# Minibinder variants against a lipoyl-binding domain-containing protein

The site on this lipoyl-binding domain-containing protein, from the Bacteroidota/Chlorobiota group, mixes aromatic and aliphatic side chains on strands with loops bearing methionines and charged groups. A helical minibinder has to cover the nonpolar surface while leaving nearby polar groups either paired or in water.

Target sequence: MKSYKFKVNDNGYTVNIKSHEGNIINLEVNGTSYEVKMKEDIKKTKTPTLVRAASKRPAEPLKVNPKSQKTKIVAPIPGVVLSIDVKVGDTLKVGDRMLVLEAMKMENNIVCEKAGTITAINIVVGQQVLQDELMIELE

Starting binder, 63 residues: SPSDEAIIDIRVAKEGLIEAAKQIMERAKKDGGNARRLMREARALIDLSFNFHREIMRIKAED

Computed backbone of the complex, before any changes:
Amino acid sequence: MKSYKFKVNDNGYTVNIKSHEGNIINLEVNGTSYEVKMKEDIKKTKTPTLVRAASKRPAEPLKVNPKSQKTKIVAPIPGVVLSIDVKVGDTLKVGDRMLVLEAMKMENNIVCEKAGTITAINIVVGQQVLQDELMIELE
Amino acid sequence: SPSDEAIIDIRVAKEGLIEAAKQIMERAKKDGGNARRLMREARALIDLSFNFHREIMRIKAED
């Protein structure tokens, strides 16, 4: 059993993974239990990046560089890009909204978590993205 | 490796929350009397899943 704690809008949440057997996950959020049945029992990492878009995967190509660290903003869930509120060269602070992603008929604000300057935008409005698909790079 | 093992566990939690939210939204379509409450519950689970996503990204960036 694994337990995780997060704050969302200044509210504390405790998430417990009670069990994960095959494709069935039992979890608890602040005392409320959920039993979910995945369509696929994929507990491996990221198969979602197996799109055929020929997005090469040099996988971890190499950040061999010394600390010119780029921050990669990937899609947290699959969805459609509704708007992009930034452009290459913009300098952002923590909390600045970068784009809005529609997932499961909900609008999800993707906000900047680490201050930096946008170096690449790999998406366009209307584009469908998969979980973990690269959307924006900052440095 | 320890970082990879931690990422797998956090990803299971993230994906579990997303699936729970999806199932709740499907129920909301069929239970109009509870639809608003169910959608708020689904929204909370999605927001939590984003926190797990951020934790994955933080672990990857740390190394």

All structures and binding outcomes here come from computation, not experiment. Each variant mutates the baseline, the best binder so far, and is compared with it.

1. Mutating glutamate 41 to aspartate is predicted to weaken binding greatly. On helix 2, Glu41 lies against the target's Tyr34 and hydrogen-bonds to it. Aspartate keeps the charge but is one methylene shorter, so it may fail to reach the tyrosine. The variant has no reliable bound model to confirm this, and the starting design remains the baseline.

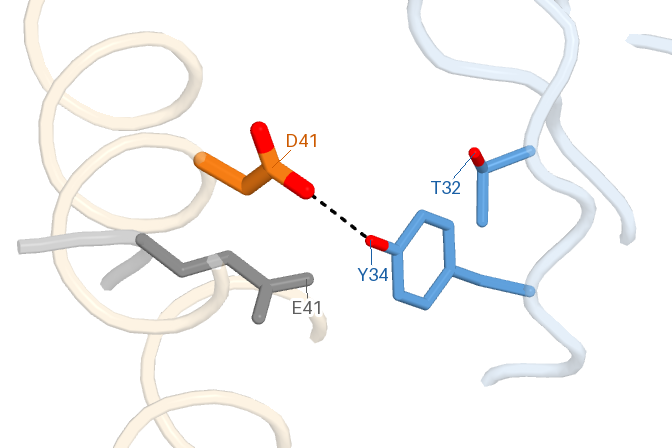
Glutamate 41 to aspartate near target Thr32 and Tyr34, with the old side chain gray, the new one orange and target residues blue. Dashes in these pictures mark polar contacts in a single prediction; the discussion ignores those that don't recur across predictions.

2. With arginine 43 to methionine, predicted affinity falls. Arg43, on helix 2, rests on target Met106 and hydrogen-bonds to Asn108 and the backbone of Glu107. Methionine could supply the nonpolar contact but has no side-chain donor for those bonds. That is a likely cost, although the variant's placement is uncertain.

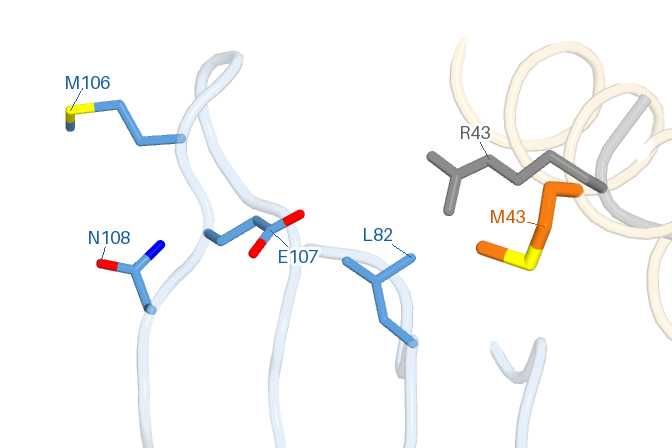
Arginine 43 to methionine beside target Met106, Glu107 and Asn108.

3. Isoleucine 10 to lysine with leucine 45 to aspartate is far inferior by the score. In the baseline, Ile10 meets target Tyr4 and Leu45 meets target Tyr34. Both mutations put a charge where a hydrocarbon lay against an aromatic residue, which probably makes shedding water more costly. No dependable complex is modelled, and the two effects cannot be separated.

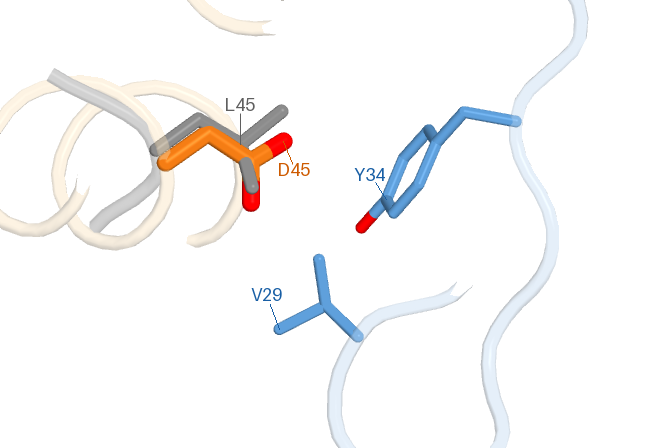
Leucine 45 to aspartate, overlaid on the baseline's pose, with target Val29 and Tyr34.

4. Changing glutamine 23 to phenylalanine and histidine 53 to tyrosine makes predicted affinity fall sharply. Gln23 touches target Val36, while the binder's His53 sits against target Val74 and Pro76 and hydrogen-bonds to the Val74 backbone. The larger rings may not fit, and a tyrosine hydroxyl would lie farther out than a histidine nitrogen. The variant's own contacts are unresolved.

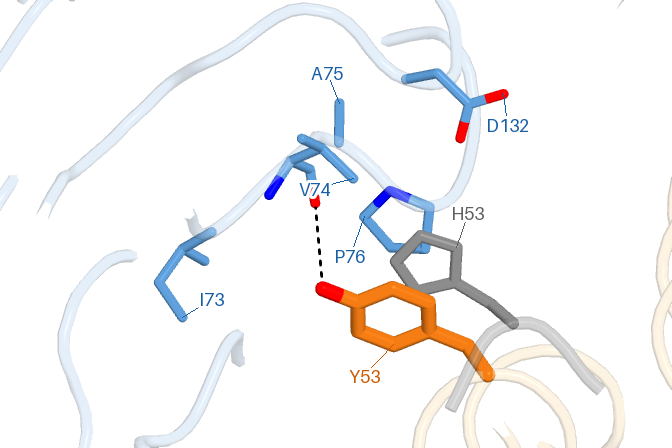
Histidine 53 to tyrosine next to target Val74, Ala75 and Pro76.

5. A variant combining valine 12 to isoleucine, glutamate 15 to tyrosine, phenylalanine 50 to methionine and phenylalanine 52 to leucine is inferior by the score. On helix 1, Val12 touches target His20 and Glu15 hydrogen-bonds to target Gln131. On helix 2, Phe50 covers target Pro76, Ile77 and Asn108, and Phe52 covers target Tyr4, Phe6 and Val15. Losing both broad rings could loosen the packing, but without a trustworthy pose or separate tests, no single mutation takes the blame.

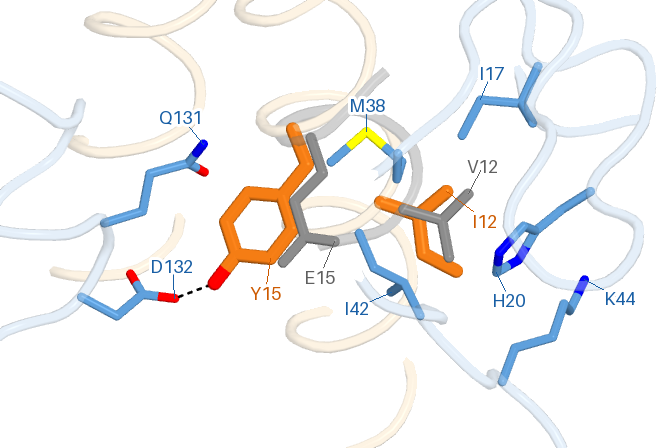
Valine 12 to isoleucine and glutamate 15 to tyrosine, with target Ile17, His20, Ile42 and Gln131.

6. Together, valine 12 to isoleucine, phenylalanine 52 to leucine, arginine 58 to glutamate and aspartate 63 to glutamine are predicted to weaken binding. The binder's Arg58 and Asp63 have no lasting contact with the target, so suspicion falls on the extra bulk at position 12 and the missing ring at 52. How this variant docks is unclear.

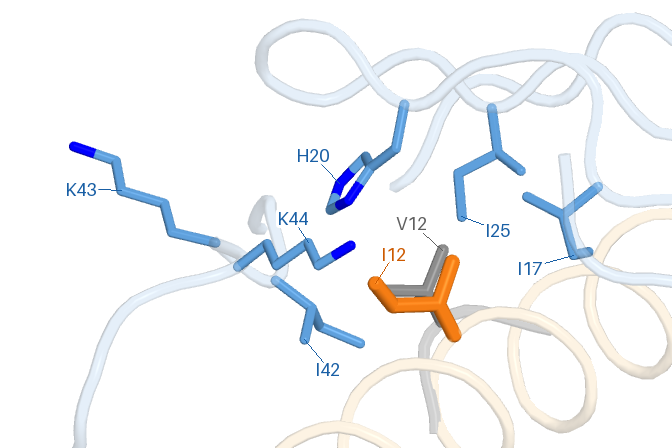
Valine 12 to isoleucine among target Ile17, His20, Ile25 and Ile42.

7. Mutating arginine 11 to glutamate and methionine 39 to glycine lowers predicted affinity. The binder's Arg11 forms a salt bridge with target Asp132, which glutamate would tend to repel. Binder Met39 only grazes target Met106, but glycine there could destabilize helix 2. Both explanations are inferences, since the variant cannot be placed with confidence.

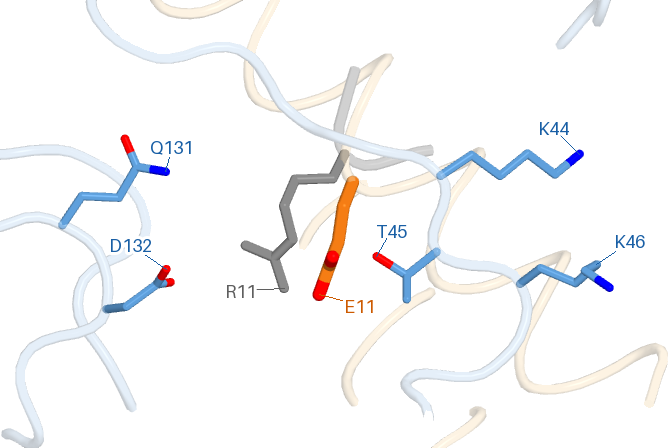
Arginine 11 to glutamate near target Lys44, Lys46 and Asp132.

8. Alanine 44 to isoleucine is predicted to strengthen binding. Ala44, on helix 2, makes no steady contact, whereas isoleucine reaches Tyr13 on a target strand and probably buries more nonpolar surface. Helix 1 also gains packing, between Val12 and target Ile17 and between Leu17 and target Leu27. This variant becomes the baseline.

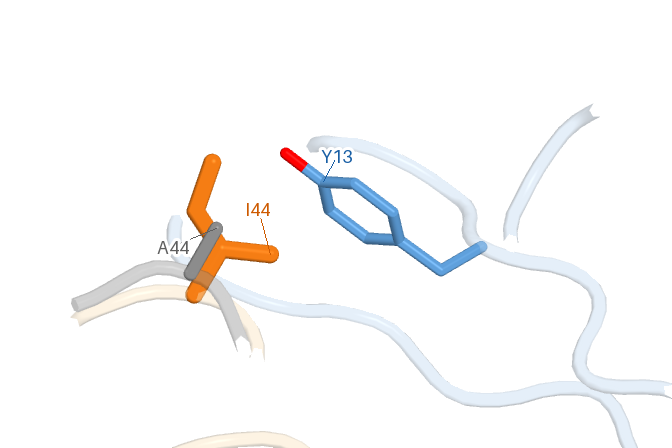
Alanine 44 to isoleucine beside target Tyr13.

9. With alanine 21 to arginine and phenylalanine 52 to lysine, predicted affinity falls steeply. The binder's Ala21 just brushes target Met104, where a long, charged arginine may be hard to accommodate. Lysine at 52 would bring a charge to the hydrophobic patch of target Tyr4, Phe6 and Val15. Either could disrupt the interface, and the model settles on no clear arrangement.

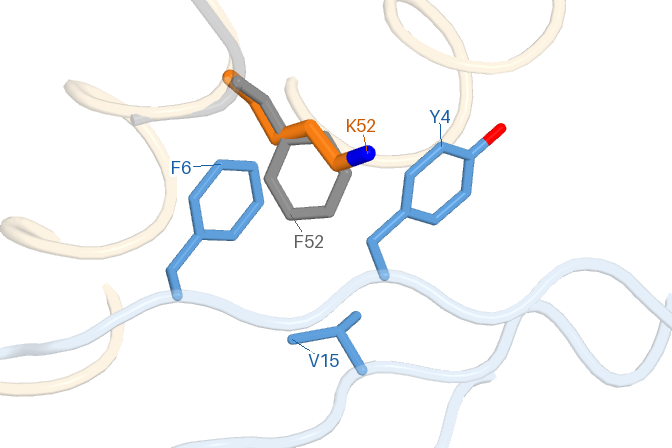
Phenylalanine 52 to lysine, overlaid on the baseline's pose, with target Tyr4, Phe6 and Val15.

10. Lysine 14 to tyrosine plus phenylalanine 52 to tyrosine is inferior by the score. The new Tyr14 keeps the hydrogen bond to the target's Pro76 backbone, lies against that proline and bonds to target Gln131. Binder Tyr52 retains the phenylalanine's partners. The cost may lie elsewhere: the binder loses its hydrogen bonds from Glu15 to target Gln131 and from His53 to the target's Val74 backbone, and its Leu17 leaves target Leu27.

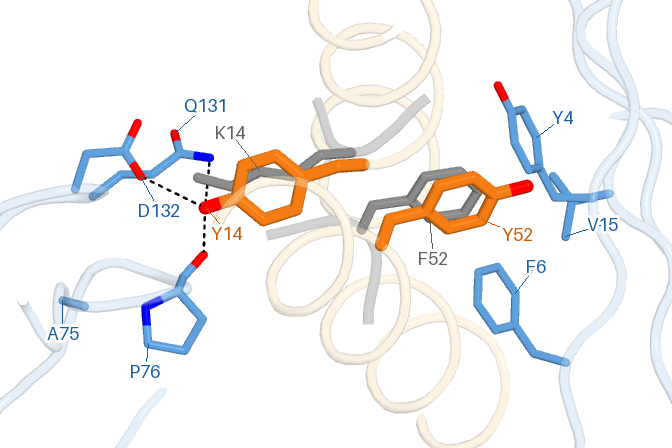
Phenylalanine 52 to tyrosine and lysine 14 to tyrosine, with target Tyr4, Phe6, Pro76 and Gln131.

11. Aspartate 9 to asparagine with valine 12 to leucine is predicted to weaken binding substantially. The binder's Asp9 forms a salt bridge with target Lys2, which neutral asparagine gives up, only skimming target Tyr4 and Ile17. Leucine at 12 meets the same target residues as valine: Ile17, His20 and Ile25. The lost charge pair is the more visible explanation, though leucine's shape may also matter.

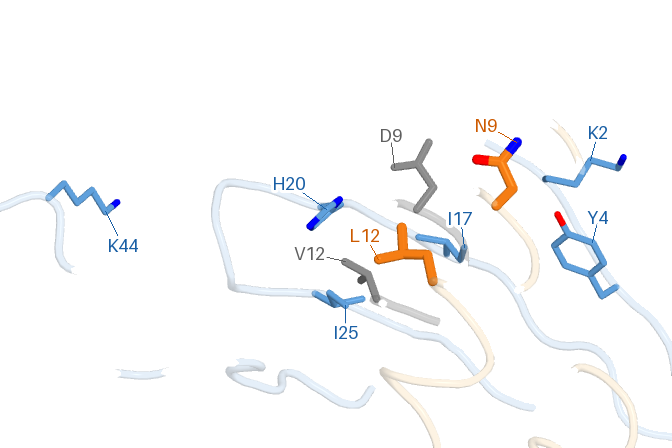
Valine 12 to leucine and aspartate 9 to asparagine, with target Lys2, Ile17, His20 and Ile25.

12. The combination of glutamate 26 to lysine, phenylalanine 50 to glutamine, phenylalanine 52 to leucine and arginine 58 to glutamate is far inferior by the score. Binder positions 26 and 58 have no regular target partner. The other mutations remove both phenylalanine rings from helix 2 and offer a polar amide to target Pro76 and Ile77. Poorer hydrophobic cover is plausible, but there is no reliable complex to inspect.

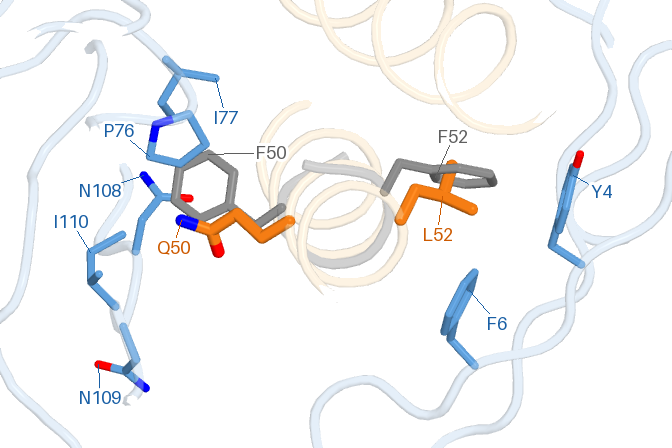
Phenylalanine 50 to glutamine and phenylalanine 52 to leucine, with target Tyr4, Phe6, Pro76 and Ile77.

13. With isoleucine 8 to phenylalanine and asparagine 51 to methionine, predicted affinity rises. In the baseline, Ile8 rests on target Lys44, while the wider ring also reaches target His20, Ile42 and Lys43, spanning a strand and a loop. Methionine at 51 touches target Phe6, as asparagine does. The contacts point toward position 8, though neither mutation is tested alone. Both enter the baseline.

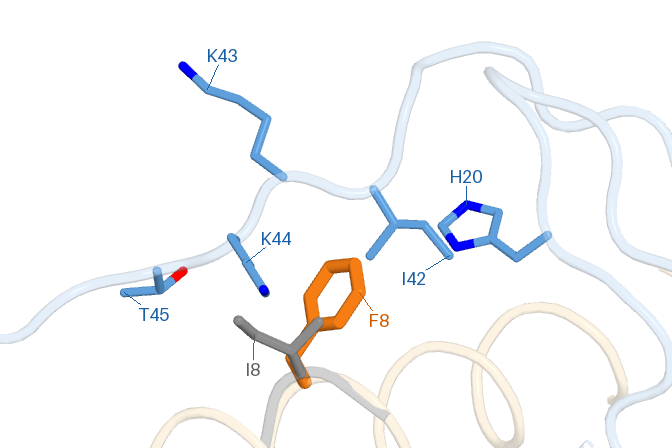
Isoleucine 8 to phenylalanine near target His20, Ile42, Lys43 and Lys44.

14. Alanine 13 to valine, glutamate 15 to phenylalanine, lysine 22 to arginine and phenylalanine 52 to valine are jointly predicted to weaken binding. Valine at 13 adds contact with target Tyr4, arginine at 22 stays on target Met104, and binder Gln23 picks up target Val36. However, position 15 loses its hydrogen bond to target Gln131, the small valine at 52 reaches only target Phe6, and binder Leu48 parts from target Val15 and Val29. These losses appear to outweigh the gains.

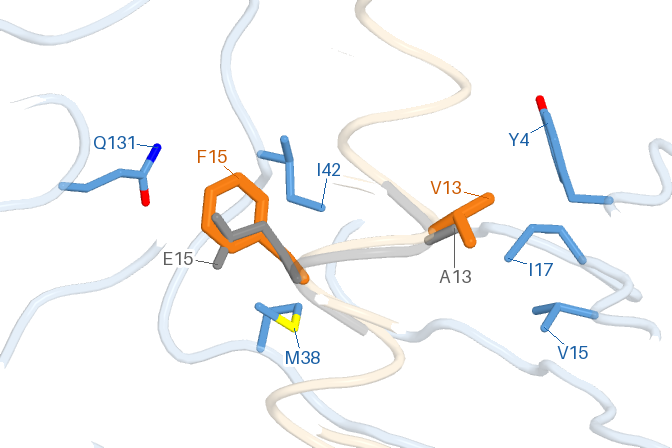
Glutamate 15 to phenylalanine and alanine 13 to valine, with target Tyr4, Ile17, Ile42 and Gln131.

15. On mutating phenylalanine 8 to isoleucine, valine 12 to isoleucine, arginine 43 to lysine and arginine 54 to lysine, predicted affinity falls a long way. Position 8 now only grazes target Lys44 and Thr45, and position 12 loses target Ile17. Lysine at 43 stays on target Met106 but lacks arginine's hydrogen bonds, suggesting that charge alone cannot replace the guanidinium group. Binder Ile46 also slips off target Met106. A new salt bridge from position 54 to target Glu113 does not compensate.

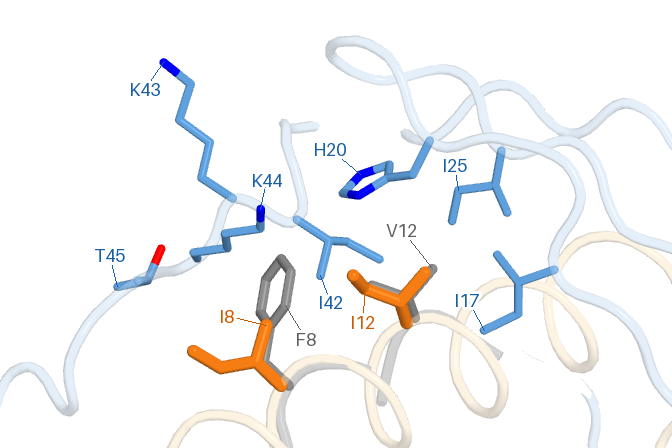
Valine 12 to isoleucine and phenylalanine 8 to isoleucine, with target Ile17, His20, Ile42 and Lys44.

16. A variant with valine 12 to isoleucine, glutamate 15 to tyrosine, glycine 16 to alanine and isoleucine 44 to threonine is inferior by the score. Alanine at 16 settles against target Ile25 and Leu27, threonine at 44 still meets target Tyr13, and binder Met51 gains target Val8. Tyrosine at 15 hydrogen-bonds to target Asp132 instead of Gln131. Positions 12 and 15 both lose target Ile42, position 12 also loses target Ile17, and binder Phe8 leaves target His20, so this part of helix 1 may fit less well.

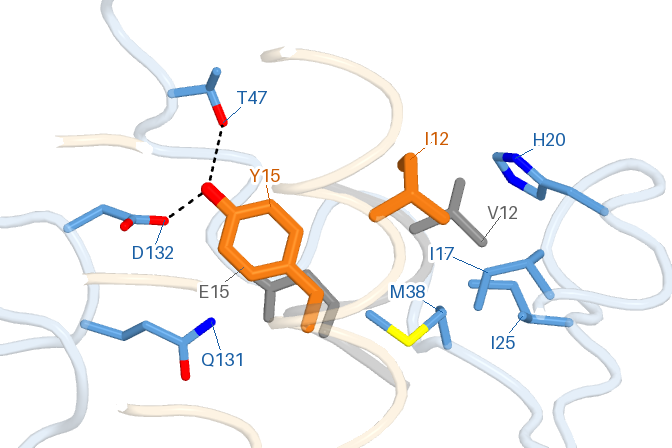
Valine 12 to isoleucine and glutamate 15 to tyrosine, with target His20, Ile25, Met38 and Asp132.

17. Isoleucine 10 to asparagine, isoleucine 24 to threonine, methionine 51 to asparagine and aspartate 63 to glutamine give a variant that is superior by the score. Local contacts do not explain why. Position 10 loses target Tyr4, position 24 nearly loses target Tyr34, position 51 stays on target Phe6, and position 63 just reaches target Thr47. The binder may sit a little differently: its Asp4 gains target Lys46, its Leu17 moves from target Leu27 to Val15, and its Gln23 hydrogen-bonds to the target's Glu35 backbone. All four mutations are kept.

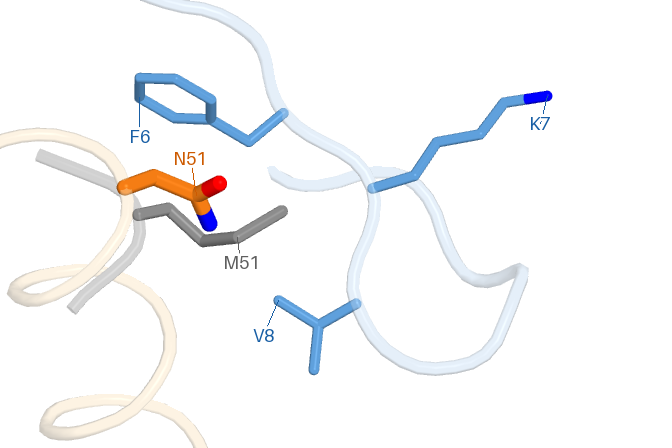
Methionine 51 to asparagine beside target Phe6, Lys7 and Val8.

Variant 17 is the best overall and is far superior to the start by the score, with a confidently modelled interface. It differs from the start in carrying Phe8, Asn10, Thr24, Ile44 and Gln63.

Final binder: SPSDEAIFDNRVAKEGLIEAAKQTMERAKKDGGNARRLMREARILIDLSFNFHREIMRIKAEQ

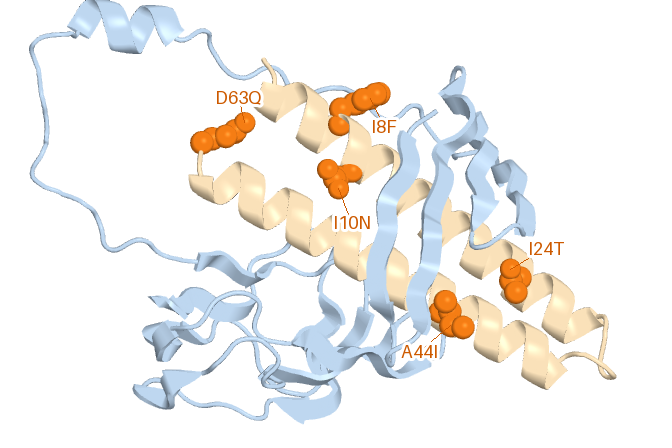
The final complex, with the target pale blue, the binder pale orange and side chains that differ from the start as orange spheres.

The predictions favor a binder with broad hydrophobic contacts from both helices. On helix 2, Phe52 and Leu48 cover the target strands around Phe6 and Val15, Ile44 reaches target Tyr13, and Phe50 covers target Pro76 and Ile77. On helix 1, the favored pattern is an aromatic ring at 8 and a compact valine at 12, both against target His20 and Ile42. Among these, only Ile44 is supported by a single-mutation variant.

Around this core, the predictions favor polar side chains with the reach and geometry to pair with the target: glutamate at 41 for Tyr34, and arginine at 43 for Asn108 and the Glu107 backbone. Combined variants also suggest keeping the binder's Asp9, Glu15 and His53. The predictions disfavor shortening the acid at 41 or removing the donors at 43 and, less directly, replacing the phenylalanines or setting charges against the target's aromatic patches.